An aspartate on an exposed loop, with a basic neighbor and a hydrophobic helix face nearby, marks the site considered here. It belongs to a Desulfobotulus two-component response regulator annotated as CheY/DesR, and the sequence shown may be a single domain of that protein. The binder is an antibody Fv.

Target: MRKIRSIVVDDEAHIRLFLRTVLQRAGLDVVGEAVNGDEGLLLVEKEMPDLVLMDINMPVKTGDEVIADMKRRSPMSKIIMLTSVADAGTITRCIEAGADDYIRKDTPYQEMAALIKEIIGDMEVEV

Starting design: VH: QVQLVQSGAEVKKPGSSVKVSCKASGYTFTEFNISWVRQAPGQGLEWIGGITIYRGTTNYNAKFQGRVTITVDKSTTTAYMELSSLRSEDTAVYFCARVDTRSYYFLMDVWGQGTTVTVSS VL: DIQMTQSPSSLSASVGDRVTITCKASQSIDILLAWYQQKPGKAPKFLIYAASFRYSGVPDRFSGSGSGTDFTLTISSLQPEDFATYFCQQFYLYPWTFGQGTKLEIK

The predicted pose of the binder on its target:
Amino acid sequence: MRKIRSIVVDDEAHIRLFLRTVLQRAGLDVVGEAVNGDEGLLLVEKEMPDLVLMDINMPVKTGDEVIADMKRRSPMSKIIMLTSVADAGTITRCIEAGADDYIRKDTPYQEMAALIKEIIGDMEVEV
Amino acid sequence: QVQLVQSGAEVKKPGSSVKVSCKASGYTFTEFNISWVRQAPGQGLEWIGGITIYRGTTNYNAKFQGRVTITVDKSTTTAYMELSSLRSEDTAVYFCARVDTRSYYFLMDVWGQGTTVTVSS
Amino acid sequence: DIQMTQSPSSLSASVGDRVTITCKASQSIDILLAWYQQKPGKAPKFLIYAASFRYSGVPDRFSGSGSGTDFTLTISSLQPEDFATYFCQQFYLYPWTFGQGTKLEIK
């Protein structure tokens, strides 16, 4: 059975390390990392990942601006947004742009890994 | 200037309660969490619990279950920790600490000066 | 609960020495470990997160390493201000737990 393939989009190295660690704990492959939305779009198109884990606020482009383009390039990719505060307006726009879910950054490591496992448990993946 | 200022030292009898305050300043209070940590004389550090300021959601160390209540007043940017049914082994310095969750690592990056609580008969 | 065990409990060293303090977790905590410095009568001061990243303003003589269950804090050349007690802390599972501390004393 193949592992679920994921990418991480965030502009800070120690944050990408944390996110990689969470995804690996949840049993996913991390097939790439991107430092901004533009690099993320190229990576999504190249890798066609099952899951994209990305910060709602990034330099240059906001997460909601990127999401619509990611969905056009890889319609089957689940896009999970990471947010530091409950910004209902921004979260709503991201969902309307095609984001599949969000996780708060103040979610403890084990809970975050469990949430990701729950999200991927709805995906059609054969054991 | 990011700062946490705690209430003054307290002397309590066994069976009573103590409520320690932690006044935050110099940052956006709702963007961070607050944790409480204690240190008995000559001992190590023990995590009591914490609160997500934005949601008001608490998480407690099971050792204090039923005896601790952590609350927040957003209008005064103040967190509180109340410990009830005090015992002599609760004698400690109680610290509040700001938790930076924006980097995922829950950094207890700024600490209050500590509040000495002495429980004696 | 995850037990954090530090070694040694205390250690004597001279200015200029290189010292190593170890911390062992009772189960894997991946890289979710922090180090703190505490001087007598003071609150702990944050040093290292994610096992190896220095917090802002921490001198580069402090370094951390490890993953899984075994972690180290190294001070490459002790300064007079480094004589303190050092604690490791895991934030992998609630409740967050600390090591018992390592007291670093001047020889």

Numbering runs sequentially along each chain rather than by an antibody scheme. All structures and outcomes here are computed predictions, plausible but untested by experiment.

The aspartate, target D106, starts in a salt bridge with heavy-chain R55, while the light chain lies against target helix residues such as L17, T21 and Y109. Each trial mutates the best design so far, called the reference.

Trial 1 makes heavy-chain Y104L in CDR-H3, where the tyrosine rests against target I15, F18, L82, K105 and M112. Owing to this mutation, the complex is predicted to strengthen, and the variant becomes the reference. Leucine keeps target I15, F18 and K105 and trades the others for L19. A smaller side chain probably fits this largely hydrophobic patch more easily.

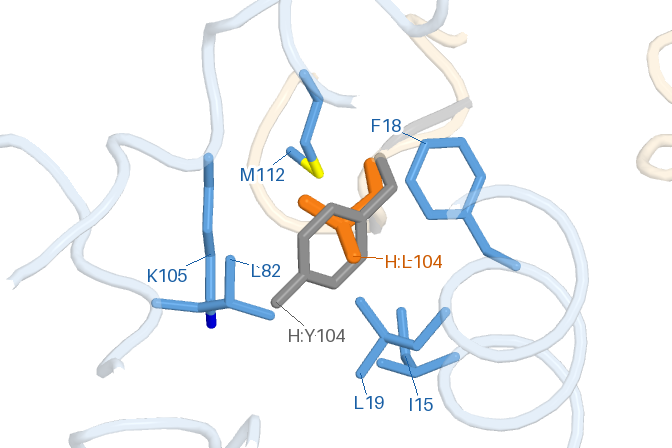
Heavy-chain Y104L, with the old side chain gray, the new one orange, and target I15, F18, L19, L82, K105 and M112 blue. Only one of the repeated predictions is pictured each time, with dashes for its possible hydrogen bonds; only those that persist from model to model count as bonds in the text.

Trial 2 pairs heavy-chain S103R with light-chain Y49M. The serine only grazes target H14 and I15, while the framework tyrosine lies against H14 and hydrogen-bonds to it. Carrying both mutations, the binder is predicted to bind far worse than the reference. The model cannot place it reliably, so contacts offer no explanation, and neither mutation can be singled out.

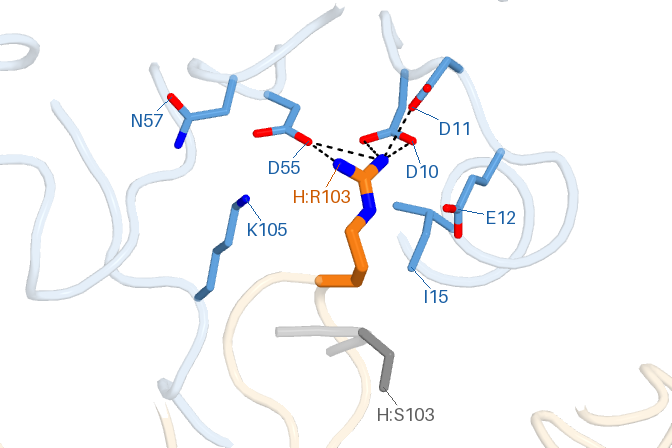
Heavy-chain S103R, shown with target residues including D10, D11, E12 and D55.

Trial 3 makes light-chain Y92F in CDR-L3. The tyrosine hydrogen-bonds to target R25 and contacts Y109 and Q110. The prediction is that Y92F strengthens binding, and it is carried forward. Phenylalanine touches all three residues, and light-chain D30 gains a salt bridge to target R25. Removing the hydroxyl may free that arginine for a charged partner.

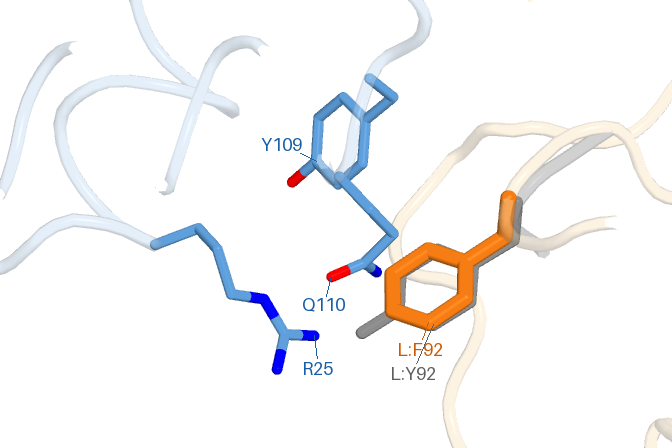
Light-chain Y92F with target R25, Y109 and Q110.

Trial 4 makes heavy-chain T52N in CDR-H2, where threonine hardly reaches target D106. With T52N, the binder is expected to bind more tightly, so the mutation joins the reference. Asparagine hydrogen-bonds to target D106, and heavy-chain Y54 now meets target R104. The amide probably supplies a donor at a distance threonine cannot span.

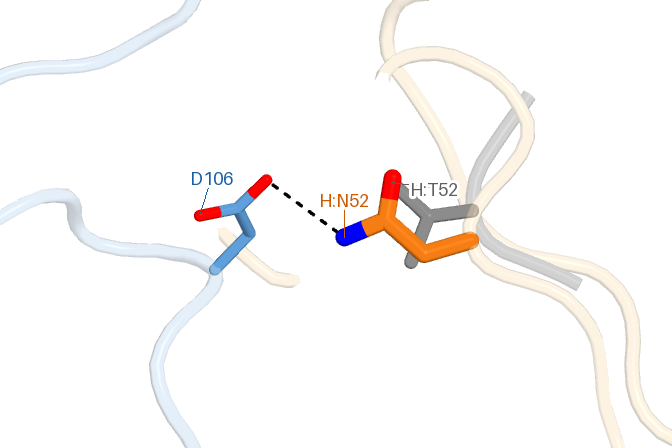
Heavy-chain T52N with target D106.

Trial 5 combines heavy-chain N52H with light-chain L32I. The asparagine bonds to target D106, and the leucine touches target F18 and Y109. This variant's predicted affinity is far lower than the reference's. Both new residues keep those partners, but contacts disappear elsewhere, including heavy-chain Y54 with target R104 and light-chain I31 with target T21. The altered shapes may shift neighboring residues, though their effects cannot be separated.

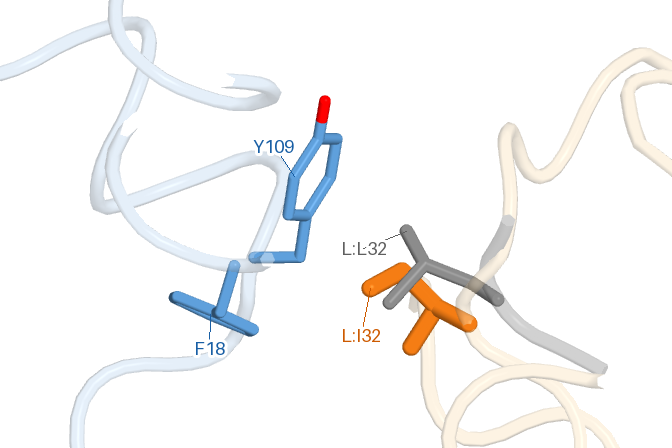
Light-chain L32I with target F18 and Y109.

Trial 6 makes light-chain L32W alone, replacing the same CDR-L1 leucine against target F18 and Y109. Swap in tryptophan and the modelled binder ends up much weaker, so leucine stays. The indole keeps both partners and reaches target T21, which light-chain D30 and I31 no longer touch. It probably crowds its own neighbors off the helix.

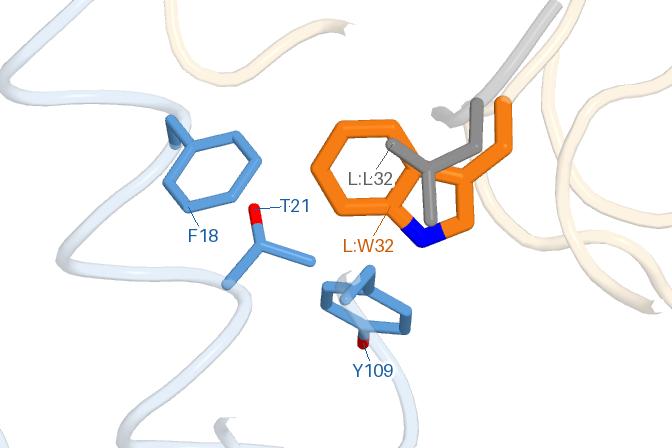
Light-chain L32W with target F18, T21 and Y109.

Trial 7 makes heavy-chain F106Y in CDR-H3, where the ring lies along target D106, T107 and P108. Owing to this mutation, the modelled complex weakens greatly. Tyrosine still covers target T107 and P108 and hydrogen-bonds to the D106 backbone, while light-chain I31 leaves target T21. The new bond may not repay the cost of fitting in a hydroxyl and stripping its water.

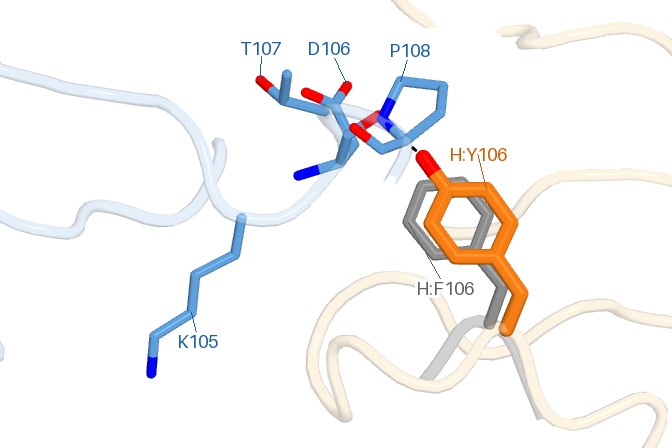
Heavy-chain F106Y with target K105, D106, T107 and P108.

Trial 8 makes light-chain D30Y in CDR-L1. The aspartate touches target T21, forms the salt bridge with R25 and hydrogen-bonds to Y109. Carrying D30Y, the binder is expected to bind far worse than the reference. Tyrosine contacts target T21 and hydrogen-bonds to R25, but the charge pairing and the Y109 bond are gone, which likely explains the drop.

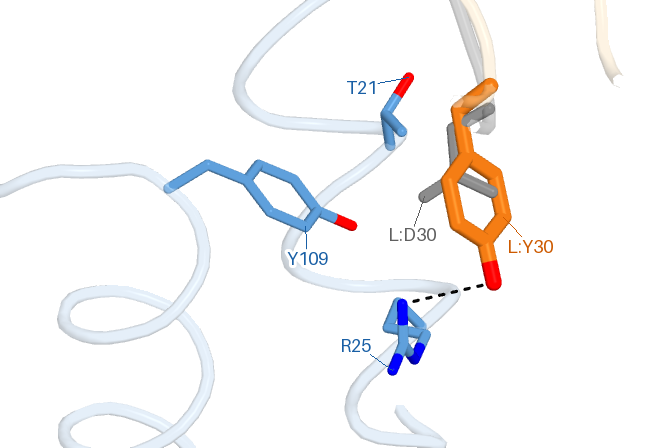
Light-chain D30Y with target T21, R25 and Y109.

Trial 9 makes light-chain D30K, reversing the charge that faces target T21, R25 and Y109. The prediction is that D30K weakens binding greatly, so aspartate remains. Lysine retains only target T21, and several contacts elsewhere lapse. Repulsion from target R25 may contribute, and both replacements point to a need for negative charge here.

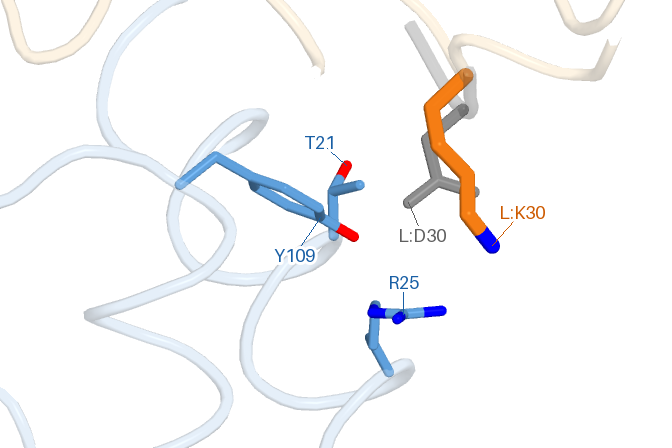
Light-chain D30K with target T21, R25 and Y109.

Trial 10 makes heavy-chain L104W, replacing the leucine that touches target I15, F18, L19 and K105. With L104W, the binder is expected to bind less tightly. Tryptophan adds target L82, T107 and M112 and a backbone hydrogen bond with K105, yet the light chain loses contacts at target T21 and Q110. As with tyrosine, a large ring here may unsettle the wider interface despite touching more of the target.

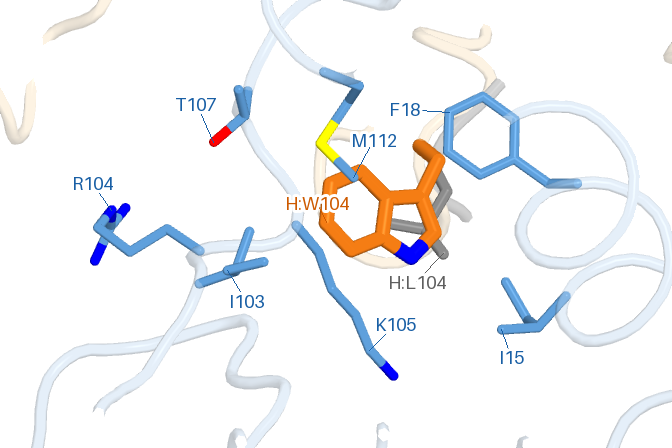
Heavy-chain L104W with target residues including I15, F18, K105, T107 and M112.

Trial 11 combines heavy-chain N52H and L104V, changing the partner of target D106 and the leucine on the hydrophobic patch. Computed affinity for this variant is far below the reference's. Histidine still bonds to target D106, while valine keeps F18 and K105 but misses I15 and L19. Heavy-chain Y54 again leaves target R104, as in trial 5, which casts suspicion on histidine without isolating it.

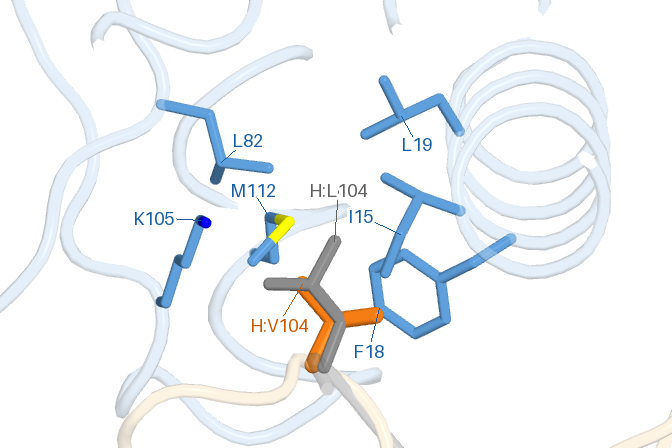
Heavy-chain L104V with target residues including I15, F18, L19 and K105.

Trial 12 makes light-chain F53R in CDR-L2, where phenylalanine covers target A13, H14 and L17. Swap in arginine and the prediction is a much weaker binder. No dependable pose emerges, so the new contacts are unknown. A flexible, charged side chain is plausibly a poor cover for this fairly nonpolar surface.

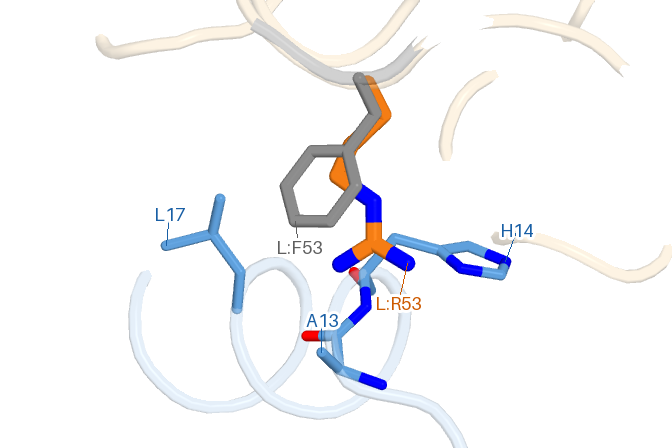
Light-chain F53R, overlaid on the earlier design's pose, with target A13, H14 and L17.

Trial 13 makes light-chain F92R. The phenylalanine rests on target R25, Y109 and Q110, with a backbone hydrogen bond to Q110. Owing to F92R, the complex is predicted to weaken, and the reference stands. Arginine keeps the packing only with target Y109 and brings its charge close to R25, so repulsion and lost contact probably both count.

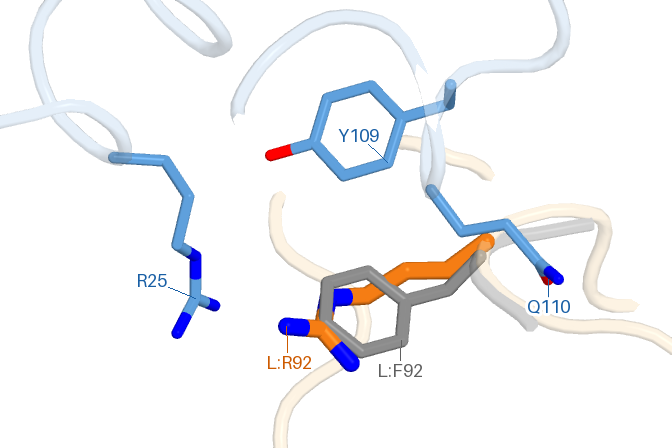
Light-chain F92R with target R25, Y109 and Q110.

Trial 14 pairs heavy-chain L104G with light-chain L93D. The first leucine touches target I15, F18, L19 and K105, and the second touches target Q110. Carrying both mutations, the binder is predicted to bind better than the reference, and replaces it. Glycine only brushes target F18 and K105, and aspartate stays against Q110. Heavy-chain R102 gains a backbone hydrogen bond to target K105, while light-chain L32 loses target F18. Glycine may let CDR-H3 settle differently, or aspartate may suit its polar neighbor, but neither can be credited alone.

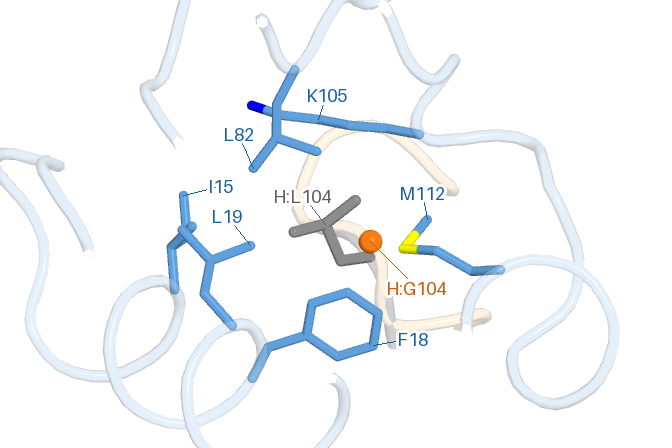
Heavy-chain L104G with target residues including I15, F18, L19 and K105.

Trial 15 combines heavy-chain Y54W and R102W. The tyrosine lies against target V85 and R104, and the arginine makes the backbone bond to target K105. The expectation is that this pair weakens binding greatly, and it is dropped. Heavy-chain W54 keeps only target V85, while heavy-chain W102 retains its bond and adds target N57. Heavy-chain E31 and R55 lose target V85 and T107, respectively, suggesting that one or both indoles displace nearby residues.

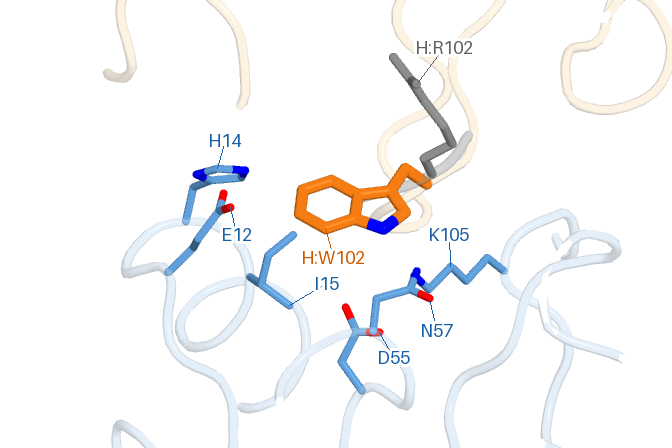
Heavy-chain R102W with target residues including D55, N57 and K105.

Trial 16 makes heavy-chain Y54I alone, replacing the CDR-H2 ring on target V85 and R104. With Y54I, the binder is expected to bind about as tightly, and the reference keeps tyrosine. Isoleucine touches only target V85. The R104 contact therefore seems dispensable, and its loss is unlikely to explain trials 5, 11 and 15 by itself.

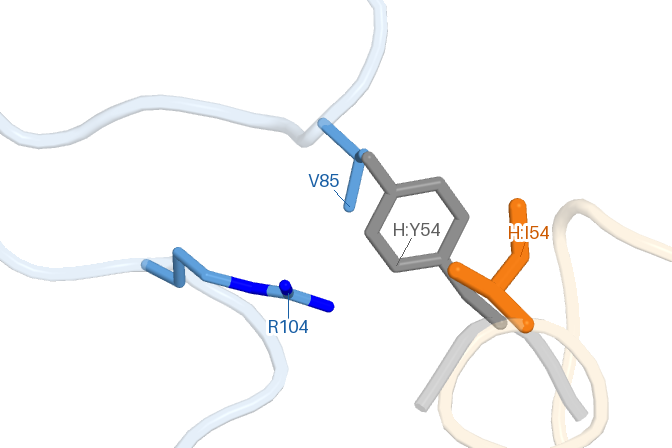
Heavy-chain Y54I with target V85 and R104.

The best design overall is that of trial 14, predicted to bind far better than the start and modelled with a confident interface. Relative to the start, it carries heavy-chain T52N and Y104G and light-chain Y92F and L93D.

Final design: VH: QVQLVQSGAEVKKPGSSVKVSCKASGYTFTEFNISWVRQAPGQGLEWIGGINIYRGTTNYNAKFQGRVTITVDKSTTTAYMELSSLRSEDTAVYFCARVDTRSGYFLMDVWGQGTTVTVSS VL: DIQMTQSPSSLSASVGDRVTITCKASQSIDILLAWYQQKPGKAPKFLIYAASFRYSGVPDRFSGSGSGTDFTLTISSLQPEDFATYFCQQFFDYPWTFGQGTKLEIK

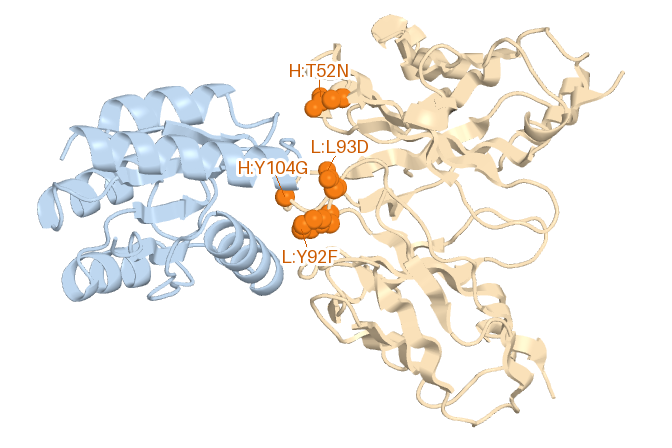
The final complex, with the target pale blue, the binder pale orange and side chains that differ from the start as orange spheres.

The predictions favor a binder with two polar anchors. Target D106 takes a compact hydrogen-bond donor, heavy-chain N52, alongside the unvaried salt bridge from heavy-chain R55. Target R25 takes an acid at light-chain 30, with phenylalanine preferred at light-chain 92 and positive charge avoided at both.

Around these anchors, the predictions favor nonpolar side chains of the existing size: phenylalanine at heavy-chain 106 along the target loop, phenylalanine at light-chain 53 over target H14 and L17, and leucine at light-chain 32 against target Y109. Heavy-chain 54 accepts tyrosine or isoleucine. Heavy-chain 104 does better with leucine than with a large aromatic, and better still with glycine when light-chain D93 accompanies it. Added bulk is best avoided, since every variant that introduces tryptophan is predicted to bind worse, even where it makes new contacts.